# Exploring a minibinder against translation initiation factor IF-3

The target is translation initiation factor IF-3 from Candidatus Wirthbacteria.

Target sequence: MIKTKQRTNTDIRVPEVRLIDEKGVQLGVVPIAEALRIAEERGLDVVEVSPQAVPPVCKIQNYDKLRYERKKQEEKARKMTRKQELKEIRLTPNTGENDIQIKVNQARKFLEAGDKVSVSIKFMGREITHPQLGKDILQKVKDGLRNVAVVESAPMFERRKLFMIFKPALDEGKK

Starting binder, the first reference: DEEEEMSEKERQKRQIRRRIMRLLRLYPRLRRRKEEGGDEEVDEELSELLAKLVVYIEYYLDEFA

This is the structural model for those sequences.
């Protein structure tokens, strides 16, 4: 769990710190006011790198680059913890092959974005007497999503609607 | 990992098998209702039950047999 936010500049509330300059030279134990003055003169920041030390160890460095890299990592982590949504792709037992592939491509994009997909087929009238048409379409969709999805929910048939739920596969196919 | 994925497939296998068995137990009751003077509602229920059986049995055989 990432919970550590390094204290910088005026967030450092101790009277003295062990200061290391931007070149790695130890400046010794100095008052925090002096550390801030030195950093300001150099156009840099004071960053508390070892708060558990006595006195705490601080380093003069370009914090803006560190903040940028941390922000980039936080955005990546937030993206990974984004709430999954369940998208629905609708078909009929008579959906043609070209339209099936269009729907597979749509489902693929949702799965690559991290969302789950419900693929559903609605049967009308006498179509219910040929349920294998829907099963065959689901099989084609399943095959088309093999590299990006795993089956979360096996086929369910309710009220003339045949549906199946896919979830994103683990990041095994990404280079 | 592989162990978690295999457990997921076993869970799905059990679920669809239970659905098949439930439908097979319901079929004689629904068939009898049709023979005793079924209506459009009974005919609809029977058609859907049979459609479910076809899909579930074929999926079971394709994926787990």
């Amino acid at each position: 769990m990432i919970k550590t936010k390094q204290r910088t500049n005026t967030d450092i509330r101790v009277p003295e710190v062990r200061l290391i300059d931007e070149k790695g030279v130890q400046l010794g134990v100095v008052p925090i006011a002096e550390a801030l003055r030195i950093a300001e003169e150099r156009g840099l920041d004071v960053v508390e790198v070892s708060p558990q030390a006595v006195p705490p160890v601080c380093k003069i460095q370009n914090y803006d680059k560190l903040r940028y890299e941390r922000k980039k990592q936080e955005e990546k982590a937030r993206k990974m913890t984004r709430k999954q949504e369940l998208k629905e792709i609708r078909l009929t037992p008579n959906t043609g092959e070209n339209d099936i592939q269009i729907k597979v491509n749509q489902a693929r994009k949702f799965l690559e974005a991290g969302d789950k997909v419900s693929v559903s087929i609605k049967f009308m009238g006498r179509e219910i007497t040929h349920p294998q048409l829907g099963k065959d379409i689901l099989q084609k969709v399943k095959d088309g999503l093999r590299n990006v999805a795993v089956v979360e929910s096996a086929p369910m048939f309710e009220r003339r609607k045949l549906f199946m739920i896919f979830k994103p596969a683990l990041d095994e196919g990404k280079k | 990992d592989e162990e978690e994925e295999m457990s997921e497939k076993e869970r799905q296998k059990r679920q669809i098998r239970r659905r098949i068995m439930r439908l097979l137990r319901l079929y004689p009751r629904l068939r009898r209702r049709k023979e005793e003077g079924g209506d459009e509602e009974v005919d609809e229920e029977l058609s859907e039950l049979l459609a479910k059986l076809v899909v579930y049995i074929e999926y079971y055989l394709d994926e787990f047999a």

All structures and binding effects described here are computed predictions, not laboratory measurements.

## Variant 1

Binder Glu48 hydrogen-bonds to the backbone of target Arg159 and Arg160, while binder Tyr56 lies against target Met156 and Phe157. Should p.Glu48Asp with p.Tyr56Arg be considered a gain-of-binding variant?

Result: No, predicted binding falls sharply, and the binder cannot be placed reliably. Putting a charge against hydrophobic residues or shortening the acid's reach could be responsible.

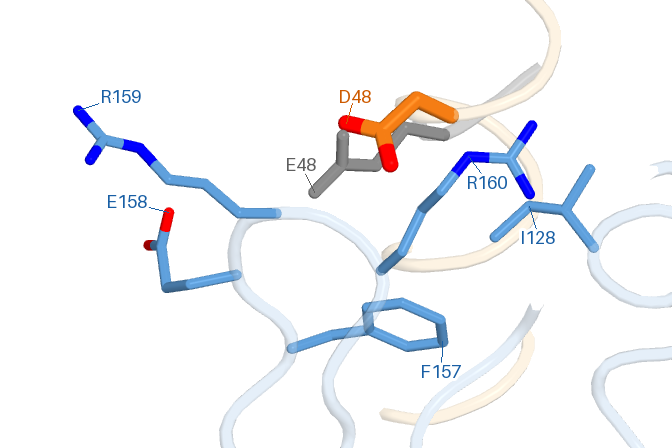
p.Glu48Asp overlaid on the reference pose near target Arg159 and Arg160, with the old side chain gray, the new orange and target residues blue. In every panel, a dashed line is a polar contact in that particular model; the text goes by what most predictions agree on, which may be fewer bonds.

## Variant 2

Binder Val54, on helix 2, rests on target Pro131. What's the likely effect of p.Val54Glu?

Result: Likely a loss in binding. Glutamate still reaches the proline, but packing elsewhere against target Lys135 and Arg159 is lost. A carboxylate probably suits the nonpolar ring poorly.

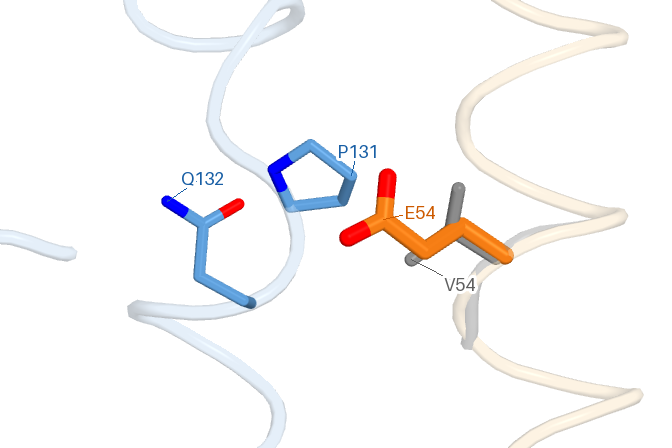
p.Val54Glu beside target Pro131 and Gln132.

## Variant 3

Binder Glu8, on helix 1, grazes target Glu152. Does p.Glu8Leu confer improved recognition of the target?

Result: Yes, predicted recognition improves, and this becomes the reference. Leucine brushes target Val150, Val151, Glu152 and Lys167, and binder Gln12 gains contact with target Ala154. Removing an acid near another acid may relieve repulsion.

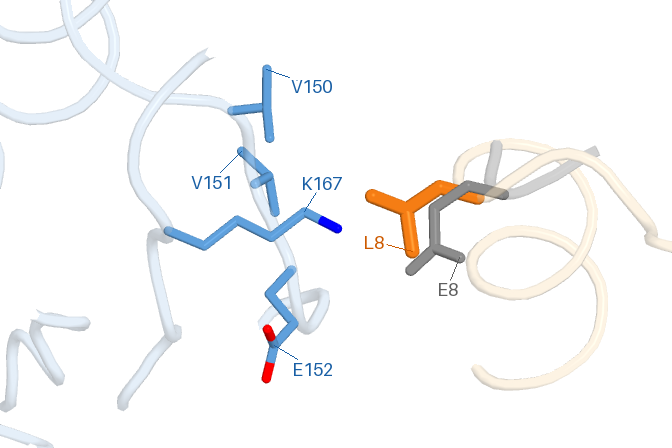
p.Glu8Leu with target Val150, Val151, Glu152 and Lys167.

## Variant 4

Binder Asp1 has no stable contact. On helix 2, Tyr59 meets target Ala154, Pro155 and Met164, and binder Glu63 pairs with target Lys142. Should p.Asp1Gln, p.Tyr59Trp and p.Glu63Asn together be considered a gain-of-binding variant?

Result: Yes, it is predicted to gain binding and becomes the reference. Tryptophan spans target Lys135, Leu138, Gln139, Lys142, Pro155 and Met164. Asparagine hydrogen-bonds to target Gln139 and Lys142, while the new glutamine only skims the target. The larger ring plausibly helps by bridging the target's helix and sheet, though its contribution is not isolated.

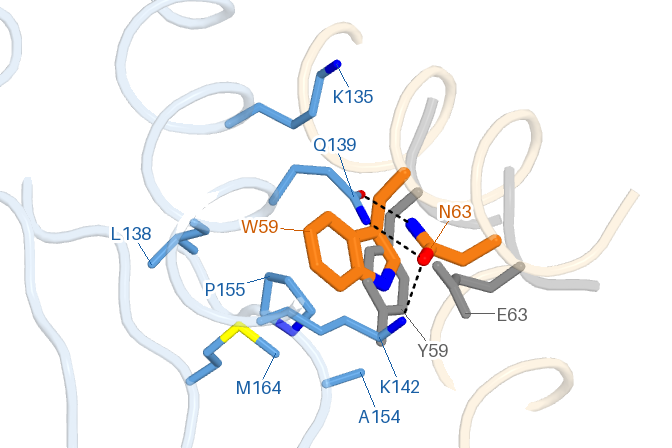
p.Tyr59Trp and p.Glu63Asn among target Leu138, Gln139, Lys142 and Pro155.

## Variant 5

Binder Leu8 touches the target lightly, while binder Ala51 and Val55 both nestle against target Pro131 and Phe157. What's the likely effect of combining p.Leu8Glu, p.Ala51Gly and p.Val55Lys?

Result: Likely a large loss in binding, with no dependable model of the complex. Each mutation could contribute: glutamate reverses an earlier gain, glycine can destabilize a helix, and lysine brings charge into a hydrophobic patch.

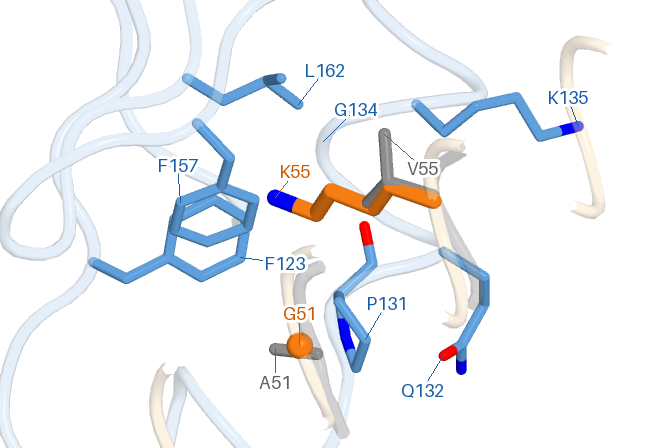
p.Ala51Gly and p.Val55Lys overlaid on the reference pose near target Pro131, Lys135 and Phe157.

## Variant 6

Binder Glu5, early in helix 1, leans on target Val150. Does p.Glu5Tyr confer improved recognition?

Result: No; predicted recognition is essentially unaffected, so the reference stays. Tyrosine meets the same valine and finds no additional partner.

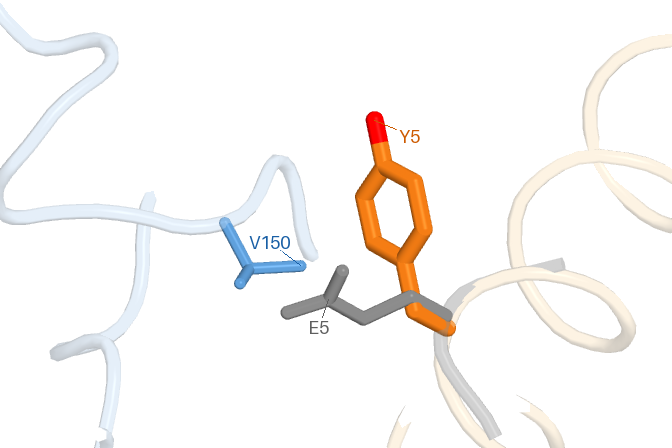
p.Glu5Tyr beside target Val150.

## Variant 7

Binder Tyr56 contacts target Met156 and Phe157, hydrogen-bonding to the latter's backbone. Should p.Tyr56Phe be considered a gain-of-binding variant?

Result: No, the predicted effect is neutral, and tyrosine is kept. Phenylalanine loses the hydrogen bond and methionine contact but stays against target Phe157, suggesting that the hydroxyl is dispensable.

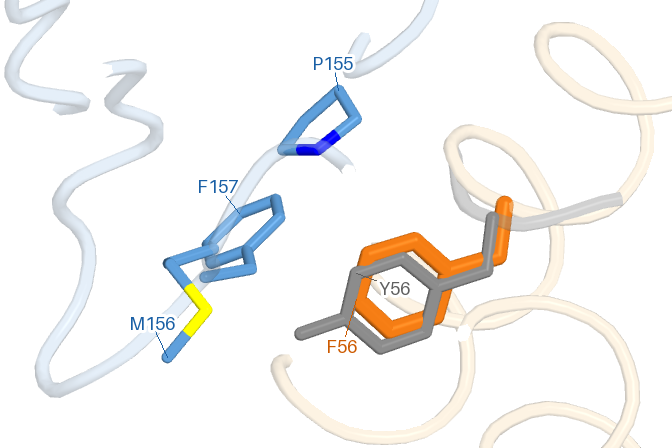
p.Tyr56Phe with target Pro155, Met156 and Phe157.

## Variant 8

Binder Val55 sits among target Pro131, Lys135, Phe157 and Leu162. What's the likely effect of p.Val55Glu?

Result: Likely a severe loss in binding. This mutation alone leaves the binder's placement uncertain. Burying a carboxylate in this largely hydrophobic patch probably costs more than the nearby lysine can repay.

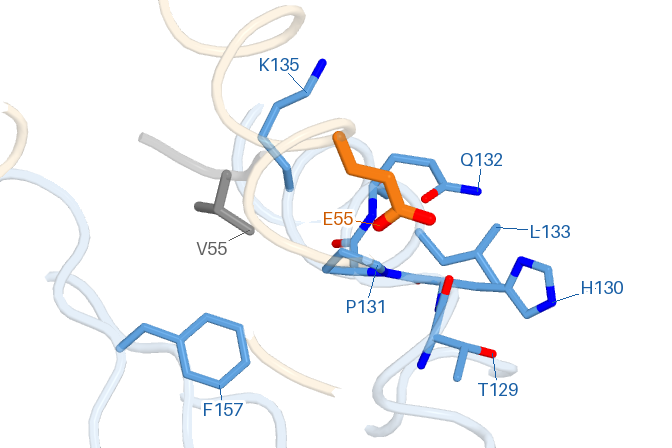
p.Val55Glu overlaid on the reference pose near target Pro131, Lys135 and Phe157.

## Variant 9

On helix 1, binder Gln12 hydrogen-bonds to the backbone of target Val151 and Glu152, and binder Arg19 to that of target Pro155. Does p.Gln12Tyr with p.Arg19Val improve recognition?

Result: No, predicted recognition worsens greatly. Tyrosine bonds to target Pro155 instead, and valine makes no lasting contact. Losing the original backbone bonds may unseat helix 1, but neither mutation can be singled out.

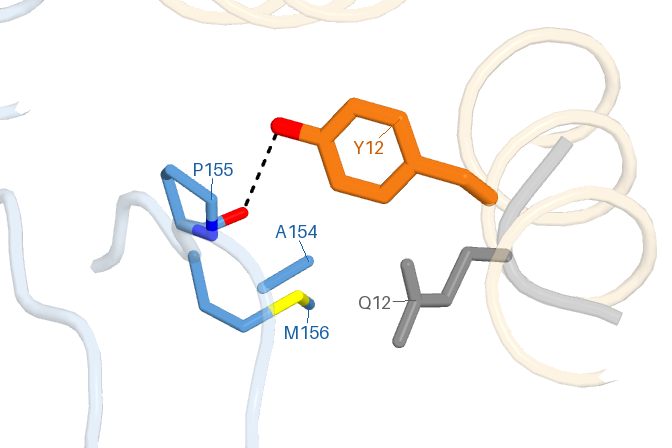
p.Gln12Tyr near target Ala154, Pro155 and Met156, with the reference binder overlaid on the new pose.

## Variant 10

Binder Gln12, besides bonding to the target backbone, joins binder Ile16 against target Ala154. Should p.Gln12Val with p.Ile16Val be considered a gain-of-binding variant?

Result: No, modelled binding drops steeply. Binder Val12 contacts target Val151 and Ala154 without hydrogen bonds, and binder Val16 hardly reaches that alanine. A distant salt bridge to target Arg160 also disappears, so the smaller side chains may alter how the binder sits.

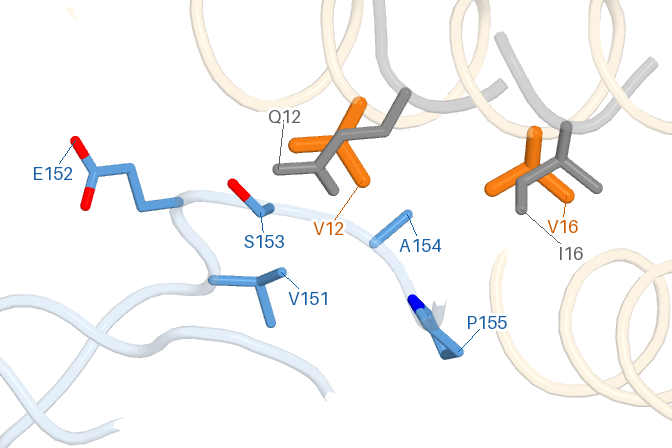
p.Gln12Val and p.Ile16Val with target Val151, Glu152 and Ala154.

## Variant 11

What's the likely effect of p.Gln12His, which replaces the binder glutamine bonded to target Val151 and Glu152?

Result: Likely no real change, and glutamine stays. Histidine lies against target Val151 and Ala154 and keeps the backbone bond to target Glu152, which may explain why it is tolerated.

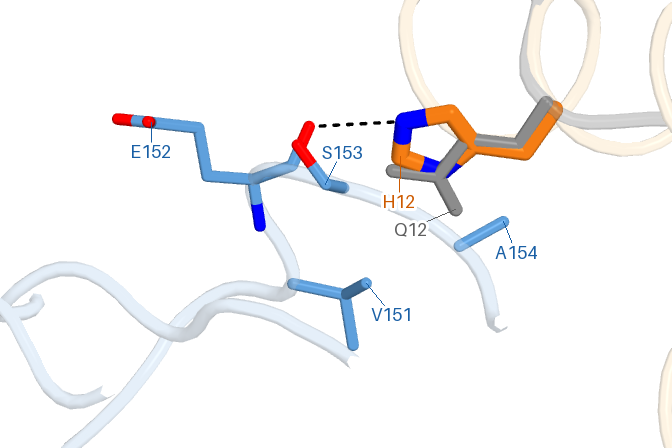
p.Gln12His alongside target Val151 through Ala154.

## Variant 12

Binder Glu44 pairs with target Arg160, binder Val54 touches target Pro131, and binder Trp59 bridges the target's helix and sheet. Do p.Glu44Tyr, p.Val54Gln and p.Trp59Val together improve recognition?

Result: No, predicted recognition is far worse. Tyrosine and glutamine hydrogen-bond to target Arg160 and Gln132, respectively, but the new valine reaches only target Pro155. Losing tryptophan's broad packing is a plausible cause, though the other mutations may contribute.

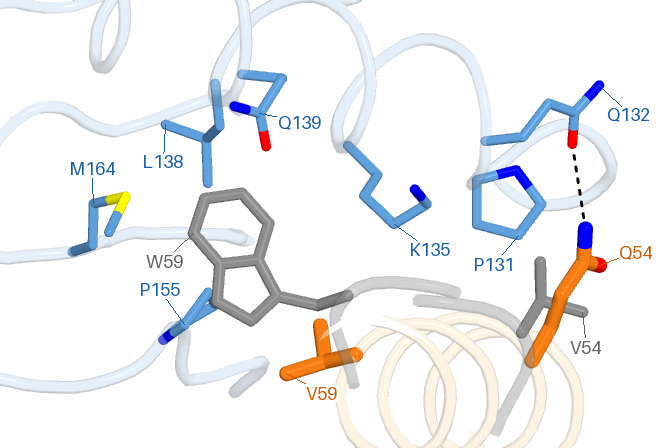
p.Val54Gln and p.Trp59Val with target Pro131, Gln132, Leu138 and Pro155.

## Variant 13

Binder Ile16 contacts target Ala154. Binder Glu48 bonds to the backbone of target Arg159 and Arg160 but lies near target Glu158. Should p.Ile16Met with p.Glu48Ile be considered a gain-of-binding variant?

Result: Yes, it gains predicted binding and becomes the reference. Isoleucine rests against both arginines, while methionine only grazes target Ala154 and Pro155. Nonpolar packing and reduced repulsion may outweigh the lost polar contacts, including binder Arg19's hydrogen bond and binder Lys52's salt bridge. Neither mutation is tested alone.

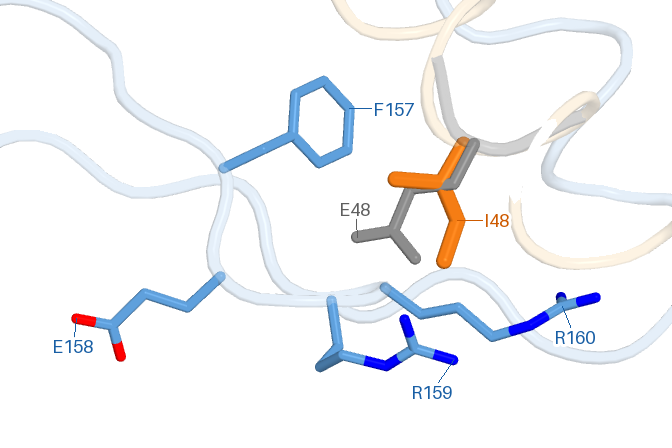
p.Glu48Ile beside target Glu158, Arg159 and Arg160.

## Variant 14

Binder Asp62, late in helix 2, forms a salt bridge with target Lys135. What's the likely effect of p.Asp62His?

Result: Likely little change, so aspartate remains. Histidine gives up the bridge and brushes target Gln139. Binder Glu58 also pairs with that lysine, perhaps making the bridge redundant.

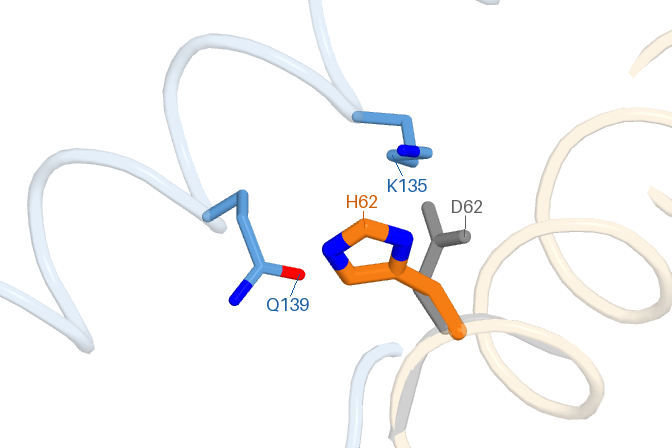
p.Asp62His with target Lys135 and Gln139.

## Variant 15

Binder Arg19 now lies against target Met156. Does p.Arg19Trp confer improved recognition?

Result: No, computed recognition worsens sharply. Tryptophan finds no stable partner, binder Gln12 loses its bonds to the target backbone, and binder Glu5 leaves target Val150. The bulky ring may displace helix 1.

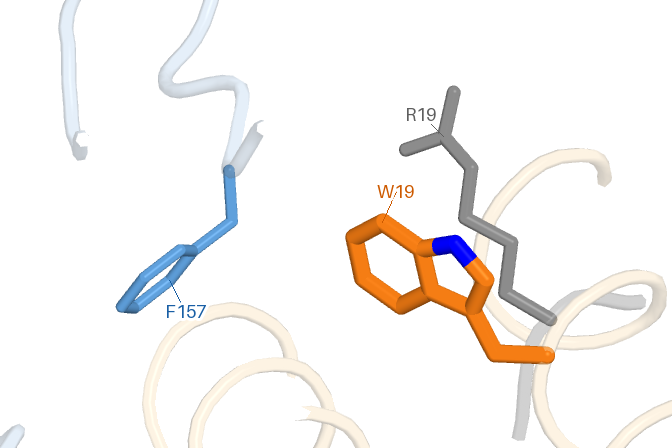
p.Arg19Trp and target Phe157, with the reference binder overlaid on the new pose.

## Variant 16

Binder Glu2 has no lasting contact, while binder Tyr56 touches target Met156 and bonds to target Phe157's backbone. Should p.Glu2Asp with p.Tyr56Pro be considered a gain-of-binding variant?

Result: No, a large loss is predicted, and no trustworthy bound arrangement emerges. Proline probably disrupts helix 2 as well as removing the aromatic ring, although its effect is not isolated.

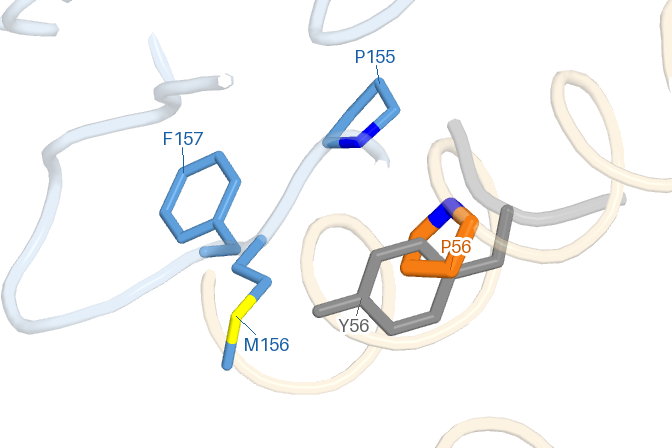
p.Tyr56Pro with target Pro155, Met156 and Phe157.

## What does this target want from a binder?

The best design is variant 13, predicted to bind far better than the start. It carries p.Asp1Gln, p.Glu8Leu, p.Ile16Met, p.Glu48Ile, p.Tyr59Trp and p.Glu63Asn.

Final sequence: QEEEEMSLKERQKRQMRRRIMRLLRLYPRLRRRKEEGGDEEVDEELSILLAKLVVYIEWYLDNFA

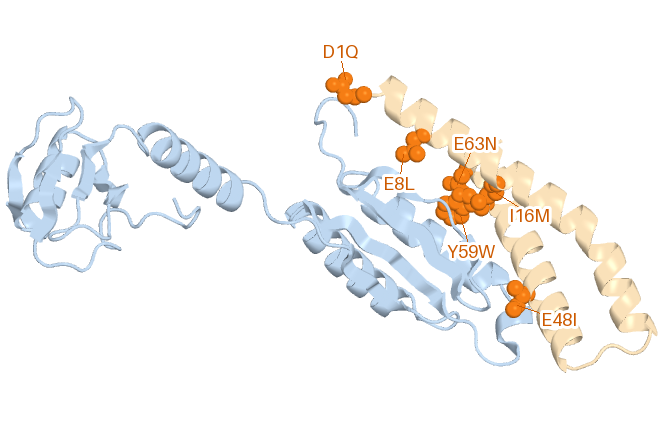
The final complex, with the target pale blue, the binder pale orange and mutated side chains as orange spheres.

On binder helix 2, the predictions favor compact nonpolar residues at 51, 54 and 55 around target Pro131, and an aromatic ring at 56 beside target Phe157. The favored combinations add tryptophan at 59, a hydrogen-bonding asparagine at 63, and isoleucine at 48 against the target's arginine loop. Acids at binder positions 44 and 58 pair with basic target residues.

On helix 1, they favor leucine over glutamate at 8, glutamine or histidine at 12 to bond with the target backbone, and keeping arginine at 19. Binder positions 5 and 62 appear more tolerant.

The predictions argue against acid at 54, charge at 55 and tryptophan at 19. Less certainly, because these mutations come with others, they disfavor valine at 12 or 59 and arginine or proline at 56.